# Substitutions in a minibinder against a bacterial Rep protein

The target is the bacterial protein Rep, or possibly one domain of it: HNGSVYLLTLTFSHSPDQSLKSNLEGLKRAMKRFYETTRVQVIFKKLSVFHKIKGLEVTYGQNGWHPHHHVLLLAEHHDLRFKDYTSELTELWIKACIRSGLNAPTKPHALDLRNGSYADEFVS

The starting binder: MISLDEVLELLAKLFGKRYGKKFLKKIKNFLKAFFKKLNPKGDKKVKRVTLEIDFDGSGVLRFEPEAI

Co-folded model of the target and the binder:
Amino acid sequence: HNGSVYLLTLTFSHSPDQSLKSNLEGLKRAMKRFYETTRVQVIFKKLSVFHKIKGLEVTYGQNGWHPHHHVLLLAEHHDLRFKDYTSELTELWIKACIRSGLNAPTKPHALDLRNGSYADEFVS
Amino acid sequence: MISLDEVLELLAKLFGKRYGKKFLKKIKNFLKAFFKKLNPKGDKKVKRVTLEIDFDGSGVLRFEPEAI
């Protein structure tokens, strides 16, 4: 009854002049830095997040590779003002990407935070 | 190789007692949408998917289906 879910989506800027292995290593570093950031942890605690289910999809095809990182955040309570954190989380994600050697993702596509009831509405 | 059904069964064991049926349904819907991307329409030939469950930093379960 009382549990809530949020859907966090993180995107990357493509780096076609780097190897797939290098891009994947940078992406993994960026994600690790983002979640280890003290302020991100504080925000998740304010949202009563107690578990995360992280999905990383990497496709490689005609136009290179396209990483999609979707996270279902499991929370004890629904915070009606949860979207207020989106701008700050976006800045923290962009910083994590740059510090990890990736190109900065462009707004507004860098980070999205929405009600998890729409978790099955991923963009292909 | 792990199937969606096996992942859902594992998650029911891990979360079923604590979180209830409505919560598990939201998790299942997320996983179904995520695994649906393993069969992209038409123009994608190679896939790599990682699924991780984070237990507040105490451990991680990883599921890495092979690329098609």
């Amino acid at each position: 009854h009382n549990g809530s879910v949020y859907l966090l989506t993180l995107t990357f800027s493509h780096s076609p002049d780097q190897s797939l292995k290098s891009n994947l290593e940078g992406l993994k570093r960026a994600m690790k830095r983002f979640y280890e950031t003290t302020r991100v942890q504080v925000i998740f605690k304010k949202l009563s997040v107690f578990h995360k289910i992280k999905g990383l999809e990497v496709t490689y095809g005609q136009n290179g590779w396209h990483p999609h990182h979707h996270v279902l955040l499991l929370a004890e309570h629904h915070d009606l003002r949860f979207k207020d954190y989106t701008s700050e989380l976006t800045e923290l994600w962009i910083k994590a990407c740059i510090r990890s050697g990736l190109n900065a993702p462009t707004k507004p596509h860098a980070l999205d935070l929405r009600n998890g009831s729409y978790a099955d509405e991923f963009v292909s | 190789m792990i199937s969606l059904d096996e992942v859902l069964e594992l998650l029911a064991k891990l979360f079923g007692k604590r979180y209830g049926k409505k919560f598990l349904k939201k998790i299942k819907n997320f996983l179904k949408a995520f695994f649906k991307k393993l069969n992209p329409k038409g123009d994608k030939k190679v896939k790599r998917v990682t699924l991780e469950i984070d237990f507040d930093g105490s451990g991680v379960l990883r599921f890495e289906p092979e690329a098609i």

All structures and binding effects described here were computed, and none was measured.

## The helices and the target's N-terminus

Trial 1 made R18K/F23N/K26I. In the binder, Arg18 had no stable partner, Phe23 lay against target Gly3, Ser4, Val5, Phe50 and Leu74, and Lys26 touched target Val5. The variant outperformed the starting design in silico and became the incumbent. Lys18 formed backbone hydrogen bonds with the target's N-terminal residues, Asn23 bonded to the backbone of target Gly3, and Ile26 packed against target Gly116 and Ser117. Binder Tyr19 also moved from target Phe50 to Ser4 and Leu74. Better anchoring of the target's N-terminus probably helped, though no substitution was tested alone.

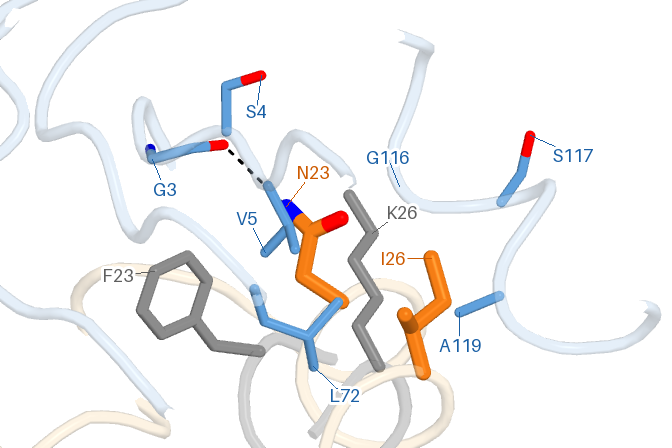
F23N and K26I near target Gly3, Val5, Gly116 and Ser117, with old side chains gray, new ones orange and target residues blue. These views use one predicted model apiece and draw its polar contacts as dashes; the description keeps to bonds found in a majority of the models.

Trial 2 made N23L/R48Y/T50P. Asn23 had bonded to target Gly3, while on the binder's first strand Arg48 and Thr50 paired with the backbones of target Val58 and Leu56. In silico, the variant underperformed the incumbent by a wide margin. Leu23 only packed against Gly3, and Tyr48 and Pro50 lost the strand pairing. Proline has no amide hydrogen to donate and fits poorly in a sheet, making it a likely culprit.

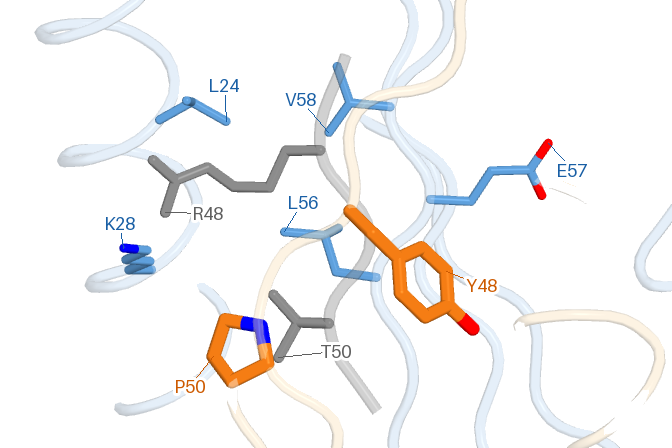
R48Y and T50P beside target Leu56, Glu57 and Val58.

Trial 3 made K18F/F30Q. Lys18 had held the target's N-terminus, and Phe30, on the second helix, had rested against target Ile53, His70 and Leu72. This pair underperformed severely in silico. No reliable binding pose emerged, leaving no new contacts to interpret. A polar amide would plausibly suit that largely hydrophobic patch poorly, although Phe18 may have contributed.

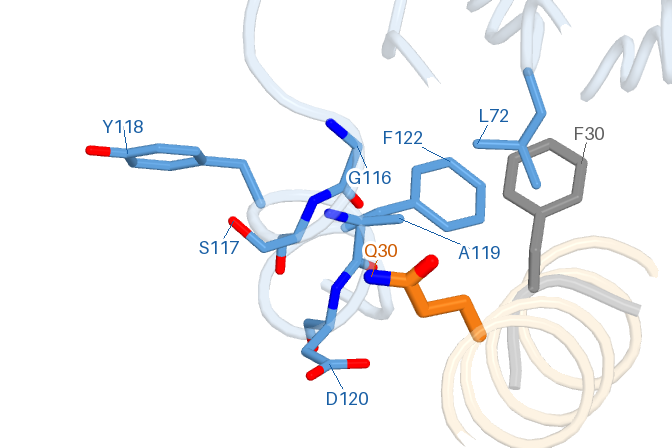
F30Q overlaid on the incumbent's pose, near target Leu72, Ala119 and Phe122.

Trial 4 made K18Q/V46E. Lys18 had bonded to target His1, Asn2 and Gly3, whereas the loop residue Val46 only grazed target Glu57 to Thr59. The computed result was level with the incumbent, which was retained. Gln18 kept the bonds to Asn2 and Gly3, and Glu46 gained a backbone bond with target Tyr60. Because binder position 18 worked through its backbone, another long polar side chain could apparently serve.

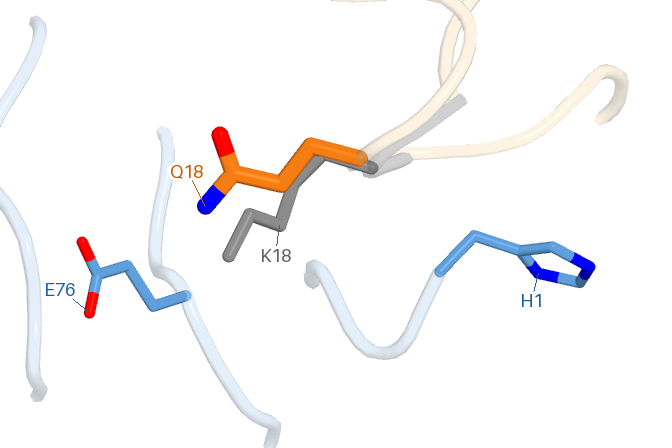
K18Q with target His1 and Glu76.

Trial 5 made K18N/F30V/K45S. It altered the N-terminal contact at Lys18, the packing of Phe30 against target Ile53, His70 and Leu72, and Lys45, whose backbone bonded to target Tyr60. The combination underperformed in silico. Ser45 preserved its bond, but Asn18 merely brushed target His1. Val30 kept Leu72 and reached target Ala119, Asp120 and Val123, while losing Ile53 and His70. Either the loosened N-terminus or the smaller side chain at binder position 30 could explain the decline.

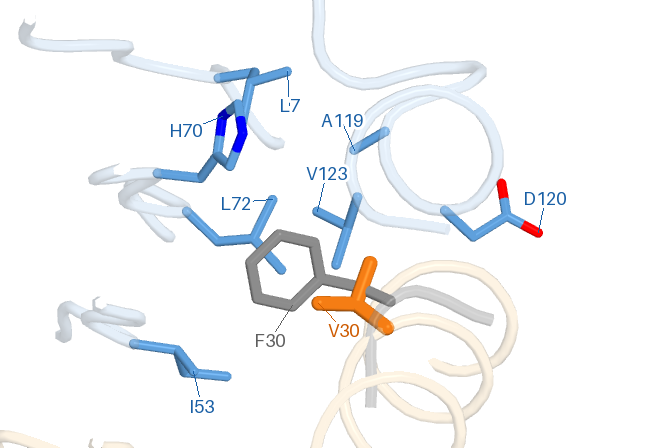
F30V among target Ile53, His70, Leu72 and Val123.

## The strand edge and the helix beside it

Trial 6 made F34Y/K45F/L51M/E52L. Phe34 had covered target Gly55, Lys45 and Glu52 had made backbone bonds with target Tyr60 and Lys54, and Leu51 had scarcely met the target. The variant matched the incumbent in silico and was set aside. Tyr34 added target Val123, Phe45 traded its bond for packing on target Tyr60 and Gly61, and Met51 stayed marginal. Leu52 retained its pairing, suggesting that the backbone mattered more there than the charge.

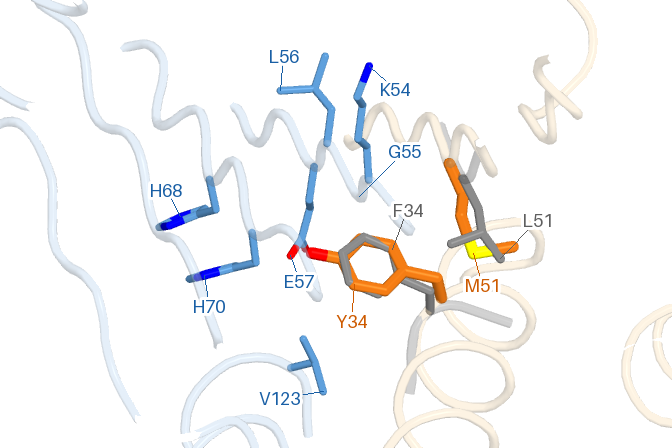
F34Y and L51M near target Lys54, Gly55 and Val123.

Trial 7 made K17E/F30K. Lys17 had formed a backbone bond with target His1, and Phe30 had occupied the patch around target Leu72. The outcome in silico was a steep underperformance, and the variant could not be placed dependably on the target. Burying a charge in place of a ring is generally costly, which fitted the glutamine result at binder position 30, but the charge reversal at 17 was not tested separately.

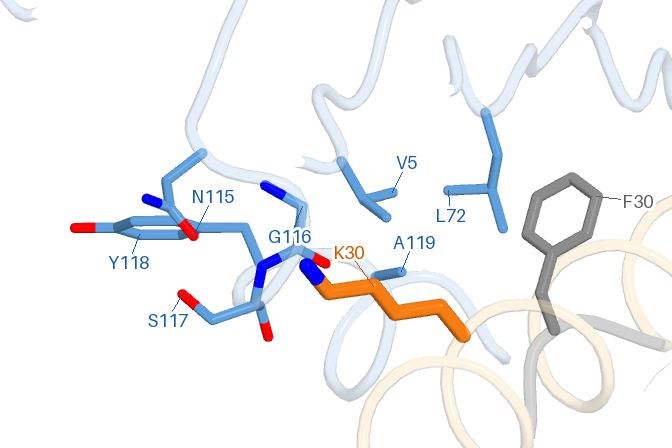
F30K overlaid on the incumbent's pose, near target Val5, Leu72 and Ala119.

Trial 8 made L31Q/L51E/D54S. Both leucines had only skimmed the target around Ile53, while Asp54 had made a backbone bond and a salt bridge with target Lys52. The variant badly underperformed the incumbent in silico, and its pose was too uncertain to read. The leucines may have supported the binder's own core, where polar replacements would be disruptive. Serine also could not supply the charge for the salt bridge.

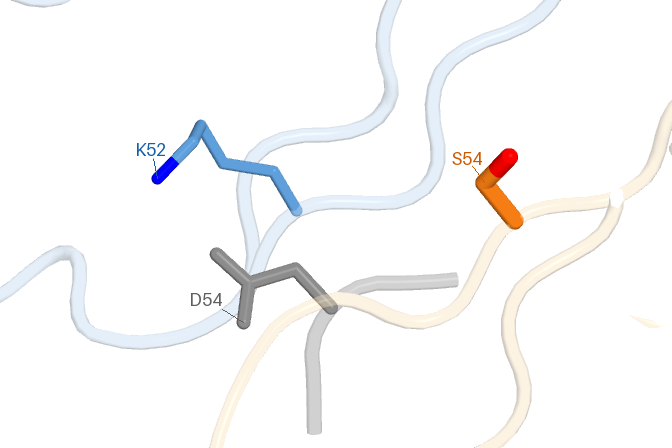
D54S overlaid on the incumbent's pose, beside target Lys52.

Trial 9 made K45Q/D56T. Lys45 had bonded to the backbone of target Tyr60, and Asp56 had lain at the fringe of target Phe50 and His51. Computed performance hardly moved, so the incumbent stayed. Gln45 kept the bond and Thr56 remained peripheral, implying that neither original charge was essential.

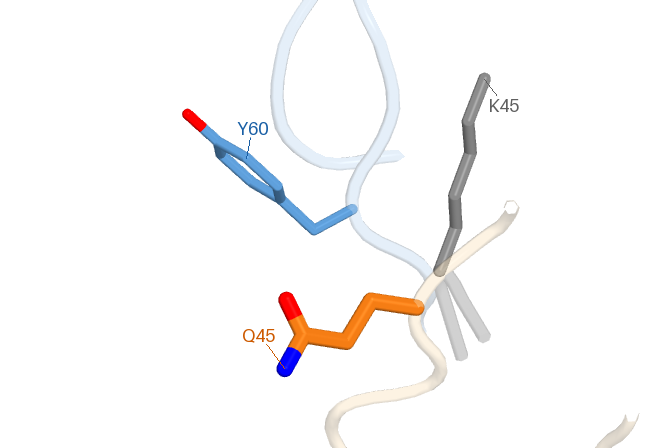
K45Q beside target Tyr60.

## The hydrophobic face of the target's sheet

Trial 10 made Y19E/I53F. Tyr19 had nestled among target Gly3, Ser4, Leu74 and Ala75, bonding to the backbones of the last two, and binder Ile53 had touched target Ile53. These substitutions underperformed in silico. The pose shifted, with Glu19 against target Phe50 and Phe53 against target Gly55, and binder Lys18 and Asn23 lost bonds to the target's N-terminus. Removing the ring at 19 probably loosened this end, though the bulkier Phe53 could also have displaced the binder.

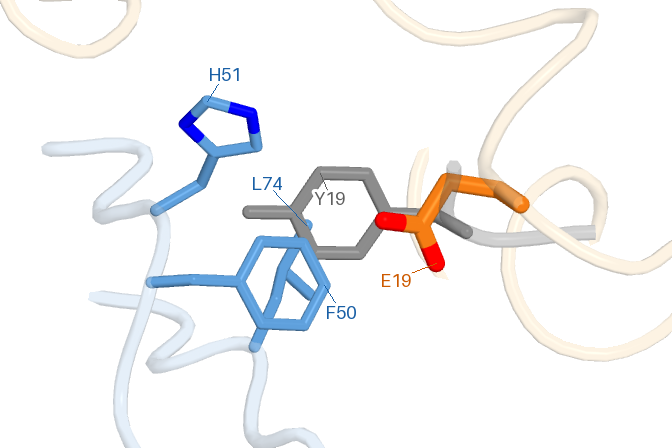
Y19E with target Phe50, His51 and Leu74, the earlier binder overlaid on the variant's pose.

Trial 11 made I27Y/A33R/F34L/L51M. Ile27 had packed against target Val5 and Leu74, Ala33 against target Val123 and Phe34 against target Gly55, with Leu51 barely involved. In silico the variant underperformed drastically, and no trustworthy complex was predicted. Tyrosine may have been too large for the space at binder position 27, but the substitutions could not be disentangled.

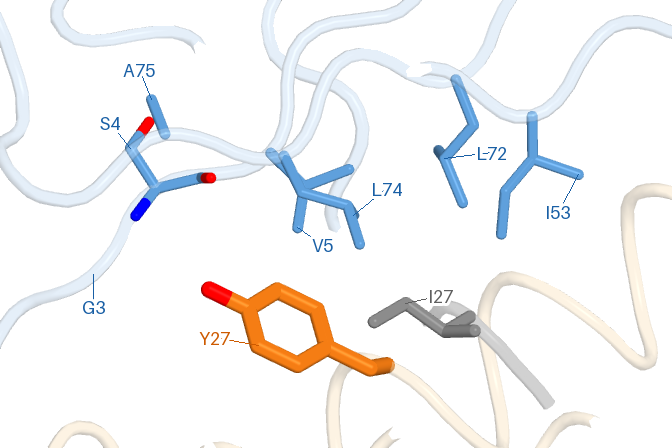
I27Y near target Val5, Ile53, Leu72 and Leu74.

Trial 12 made I26R/F34L. Ile26 had leaned on target Gly116 and Ser117, and Phe34 on target Gly55. The incumbent remained, since the pair underperformed it in silico. Arg26 added a hydrogen bond to target Asn115 and Leu34 reached target Phe122, yet binder Lys18 lost its bonds to target Asn2 and Gly3. The local gains apparently came at the expense of the N-terminal contact, and leucine may have covered Gly55 less well than a flat ring.

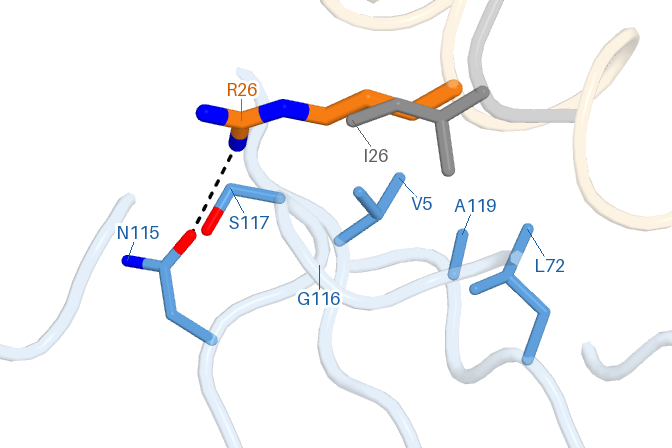
I26R near target Val5, Asn115, Gly116 and Ser117.

Trial 13 made A33Y/F34Y/R48G/D56G. Ala33 had touched target Val123 and Phe34 target Gly55, while Asp56 made little contact. Arg48 had packed against target Leu24 and Val58, with its positive charge near target Lys28. This variant outperformed the incumbent in silico and replaced it. Tyr33 packed against target Phe122 and Val123 and hydrogen-bonded to target Glu57, and Tyr34 still covered Gly55. Gly48 kept the backbone pairing with Val58 without the like-charge contact, and Gly56 bonded to target His51. Fuller packing and reduced repulsion were both plausible contributors.

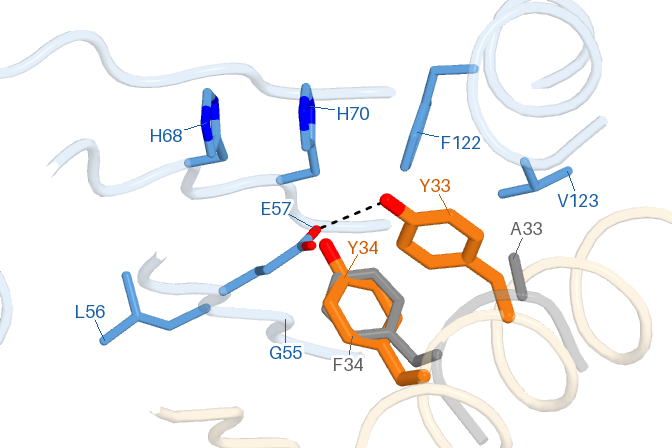
A33Y and F34Y near target Gly55, Glu57, Phe122 and Val123.

## Side chains along the strands and helices

Trial 14 made T50S/E66D. Thr50 had both paired with and packed against target Leu56, while Glu66 had no consistent partner. The variant tied with the new incumbent in silico and was not kept. Ser50 retained the backbone bond without the packing, and Asp66 made no lasting contact, so the threonine's methyl group seemed dispensable.

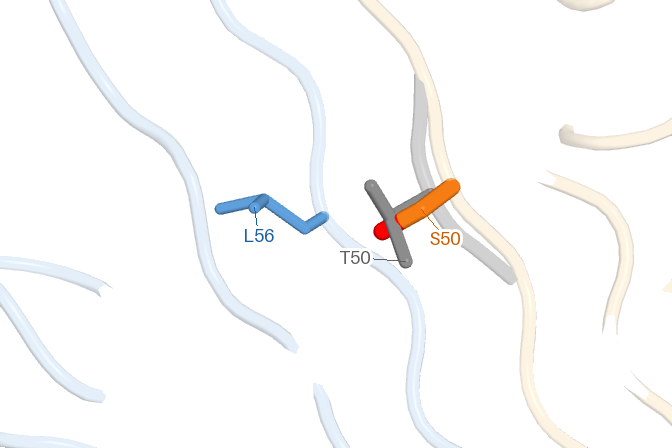
T50S beside target Leu56.

Trial 15 made Y19F/L31V/Y33K/I68V. Tyr19 had bonded to target Leu74 and Ala75, Tyr33 had engaged target Glu57, Phe122 and Val123, and Leu31 and Ile68 had grazed target Ile53 and Leu24, respectively. The computed comparison showed little difference, leaving the incumbent in place. Phe19 kept the packing without the hydrogen bonds, suggesting that the ring mattered most. Val31 packed against Ile53, Lys33 retained only Phe122, and Val68 lost contact. Small gains and losses may have cancelled.

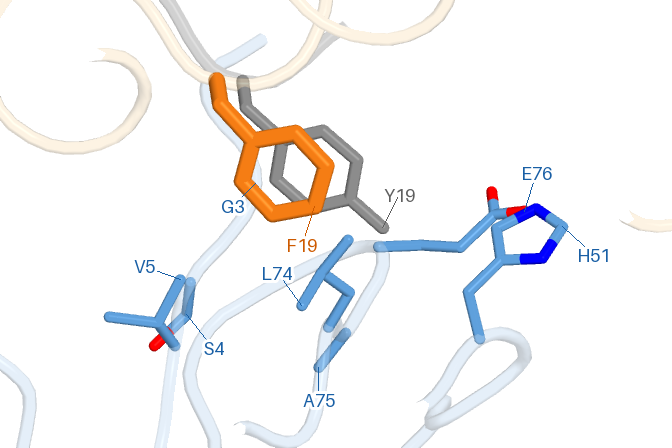
Y19F among target Gly3, Ser4, Val5, Leu74 and Ala75.

Trial 16 made K17F/F30Y/G48S/I68V. Lys17 had bonded to target His1, Phe30 had packed against target Ile53, His70, Leu72 and Phe122, Gly48 had paired with target Val58, and Ile68 was peripheral. In silico the variant ran even with the incumbent and was not adopted. Tyr30 kept the packing and added bonds to the backbones of target Ile53, Gly55 and His70. Ser48 remained paired, while Phe17 and Val68 made little or no contact. An aromatic ring seemed to be the main requirement at binder position 30.

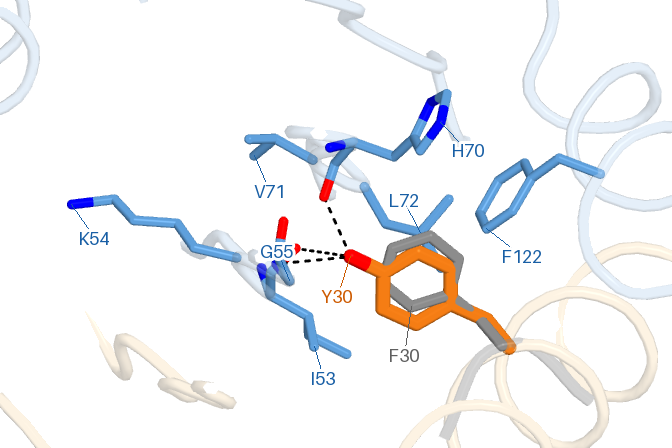
F30Y among target Ile53, Gly55, His70, Leu72 and Phe122.

Trial 17 made L31V/T50S. Leu31 had only brushed target Ile53, and Thr50 had paired with and packed against target Leu56. Together the substitutions outperformed the incumbent in silico, and both were carried forward. Val31 settled against Ile53, and Ser50 kept its backbone bond. A snugger fit at binder position 31 may have helped, but each substitution had already appeared in a neutral combination, so the credit remained uncertain.

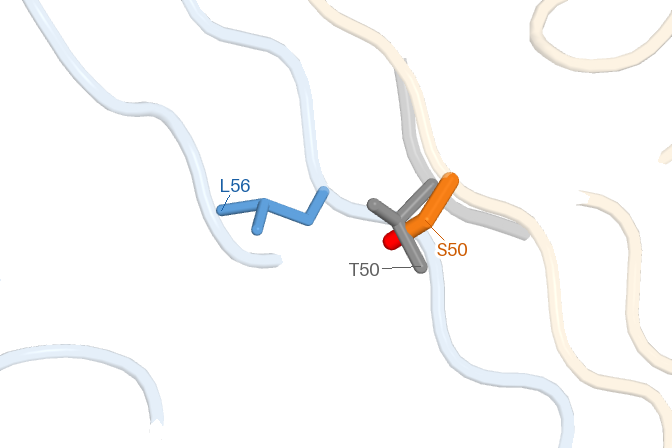
T50S with target Leu56.

Trial 18 made V46I/P65A. Val46 had lightly touched target Glu57, Val58 and Thr59, and Pro65, on the binder's second strand, had no regular partner. The variant outperformed the incumbent in silico and took its place. Ile46 remained marginal and Ala65 stayed clear of the target, so their contacts did not explain the gain. Removing proline might have favored the binder's own sheet.

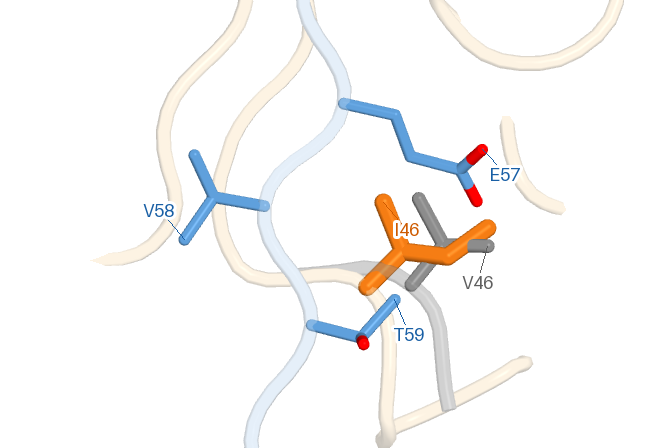
V46I near target Glu57, Val58 and Thr59.

## The interface as a whole

The design from trial 18 was the best overall. It combined the substitutions of trials 1, 13, 17 and 18, had a confidently predicted interface, and far outperformed the starting design in silico.

Its sequence: MISLDEVLELLAKLFGKKYGKKNLKIIKNFVKYYFKKLNPKGDKKIKGVSLEIDFGGSGVLRFEAEAI

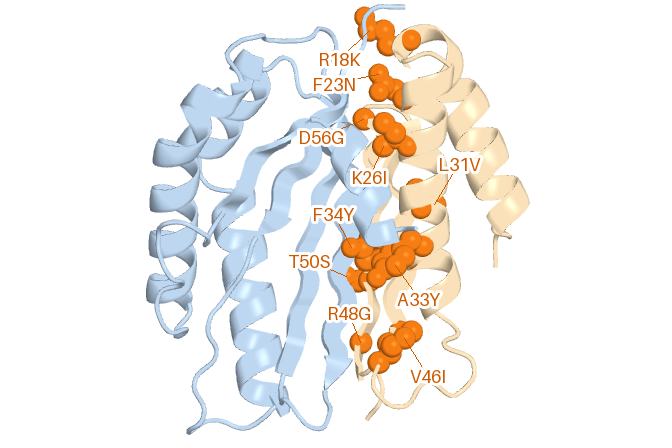
The final complex, with the target pale blue, the binder pale orange and side chains that differ from the start as orange spheres.

The predictions favored a binder strand paired along target Lys52 to Tyr60. Backbone bonds carried this edge, with glycine or serine sufficient at binder position 48 and serine or threonine at 50. In the final model, binder Glu52 and Asp54 formed salt bridges with target Lys54 and Lys52, and binder Glu64 and Glu66 with target Lys28.

Across the target's sheet, the predictions favored an aromatic ring at binder position 30, against target Ile53, His70, Leu72 and Phe122, and another at 34, over target Gly55. Compact hydrophobic residues at binder positions 26, 27 and 31 flanked them, and binder Tyr33 reached target Glu57 and Phe122. At the target's N-terminus, the preferred arrangement had a ring at binder position 19, asparagine at 23, and lysine or glutamine at 18 with its backbone bonds intact.

The predictions argued against proline in the pairing strand, small or non-aromatic polar side chains at binder position 30, and acid at 19. They also disfavored a bulky ring at binder position 27, leucine at 34, and polar replacements at 31 and 51. Each of these was tested alongside other substitutions, so they are warnings drawn from combinations rather than isolated effects.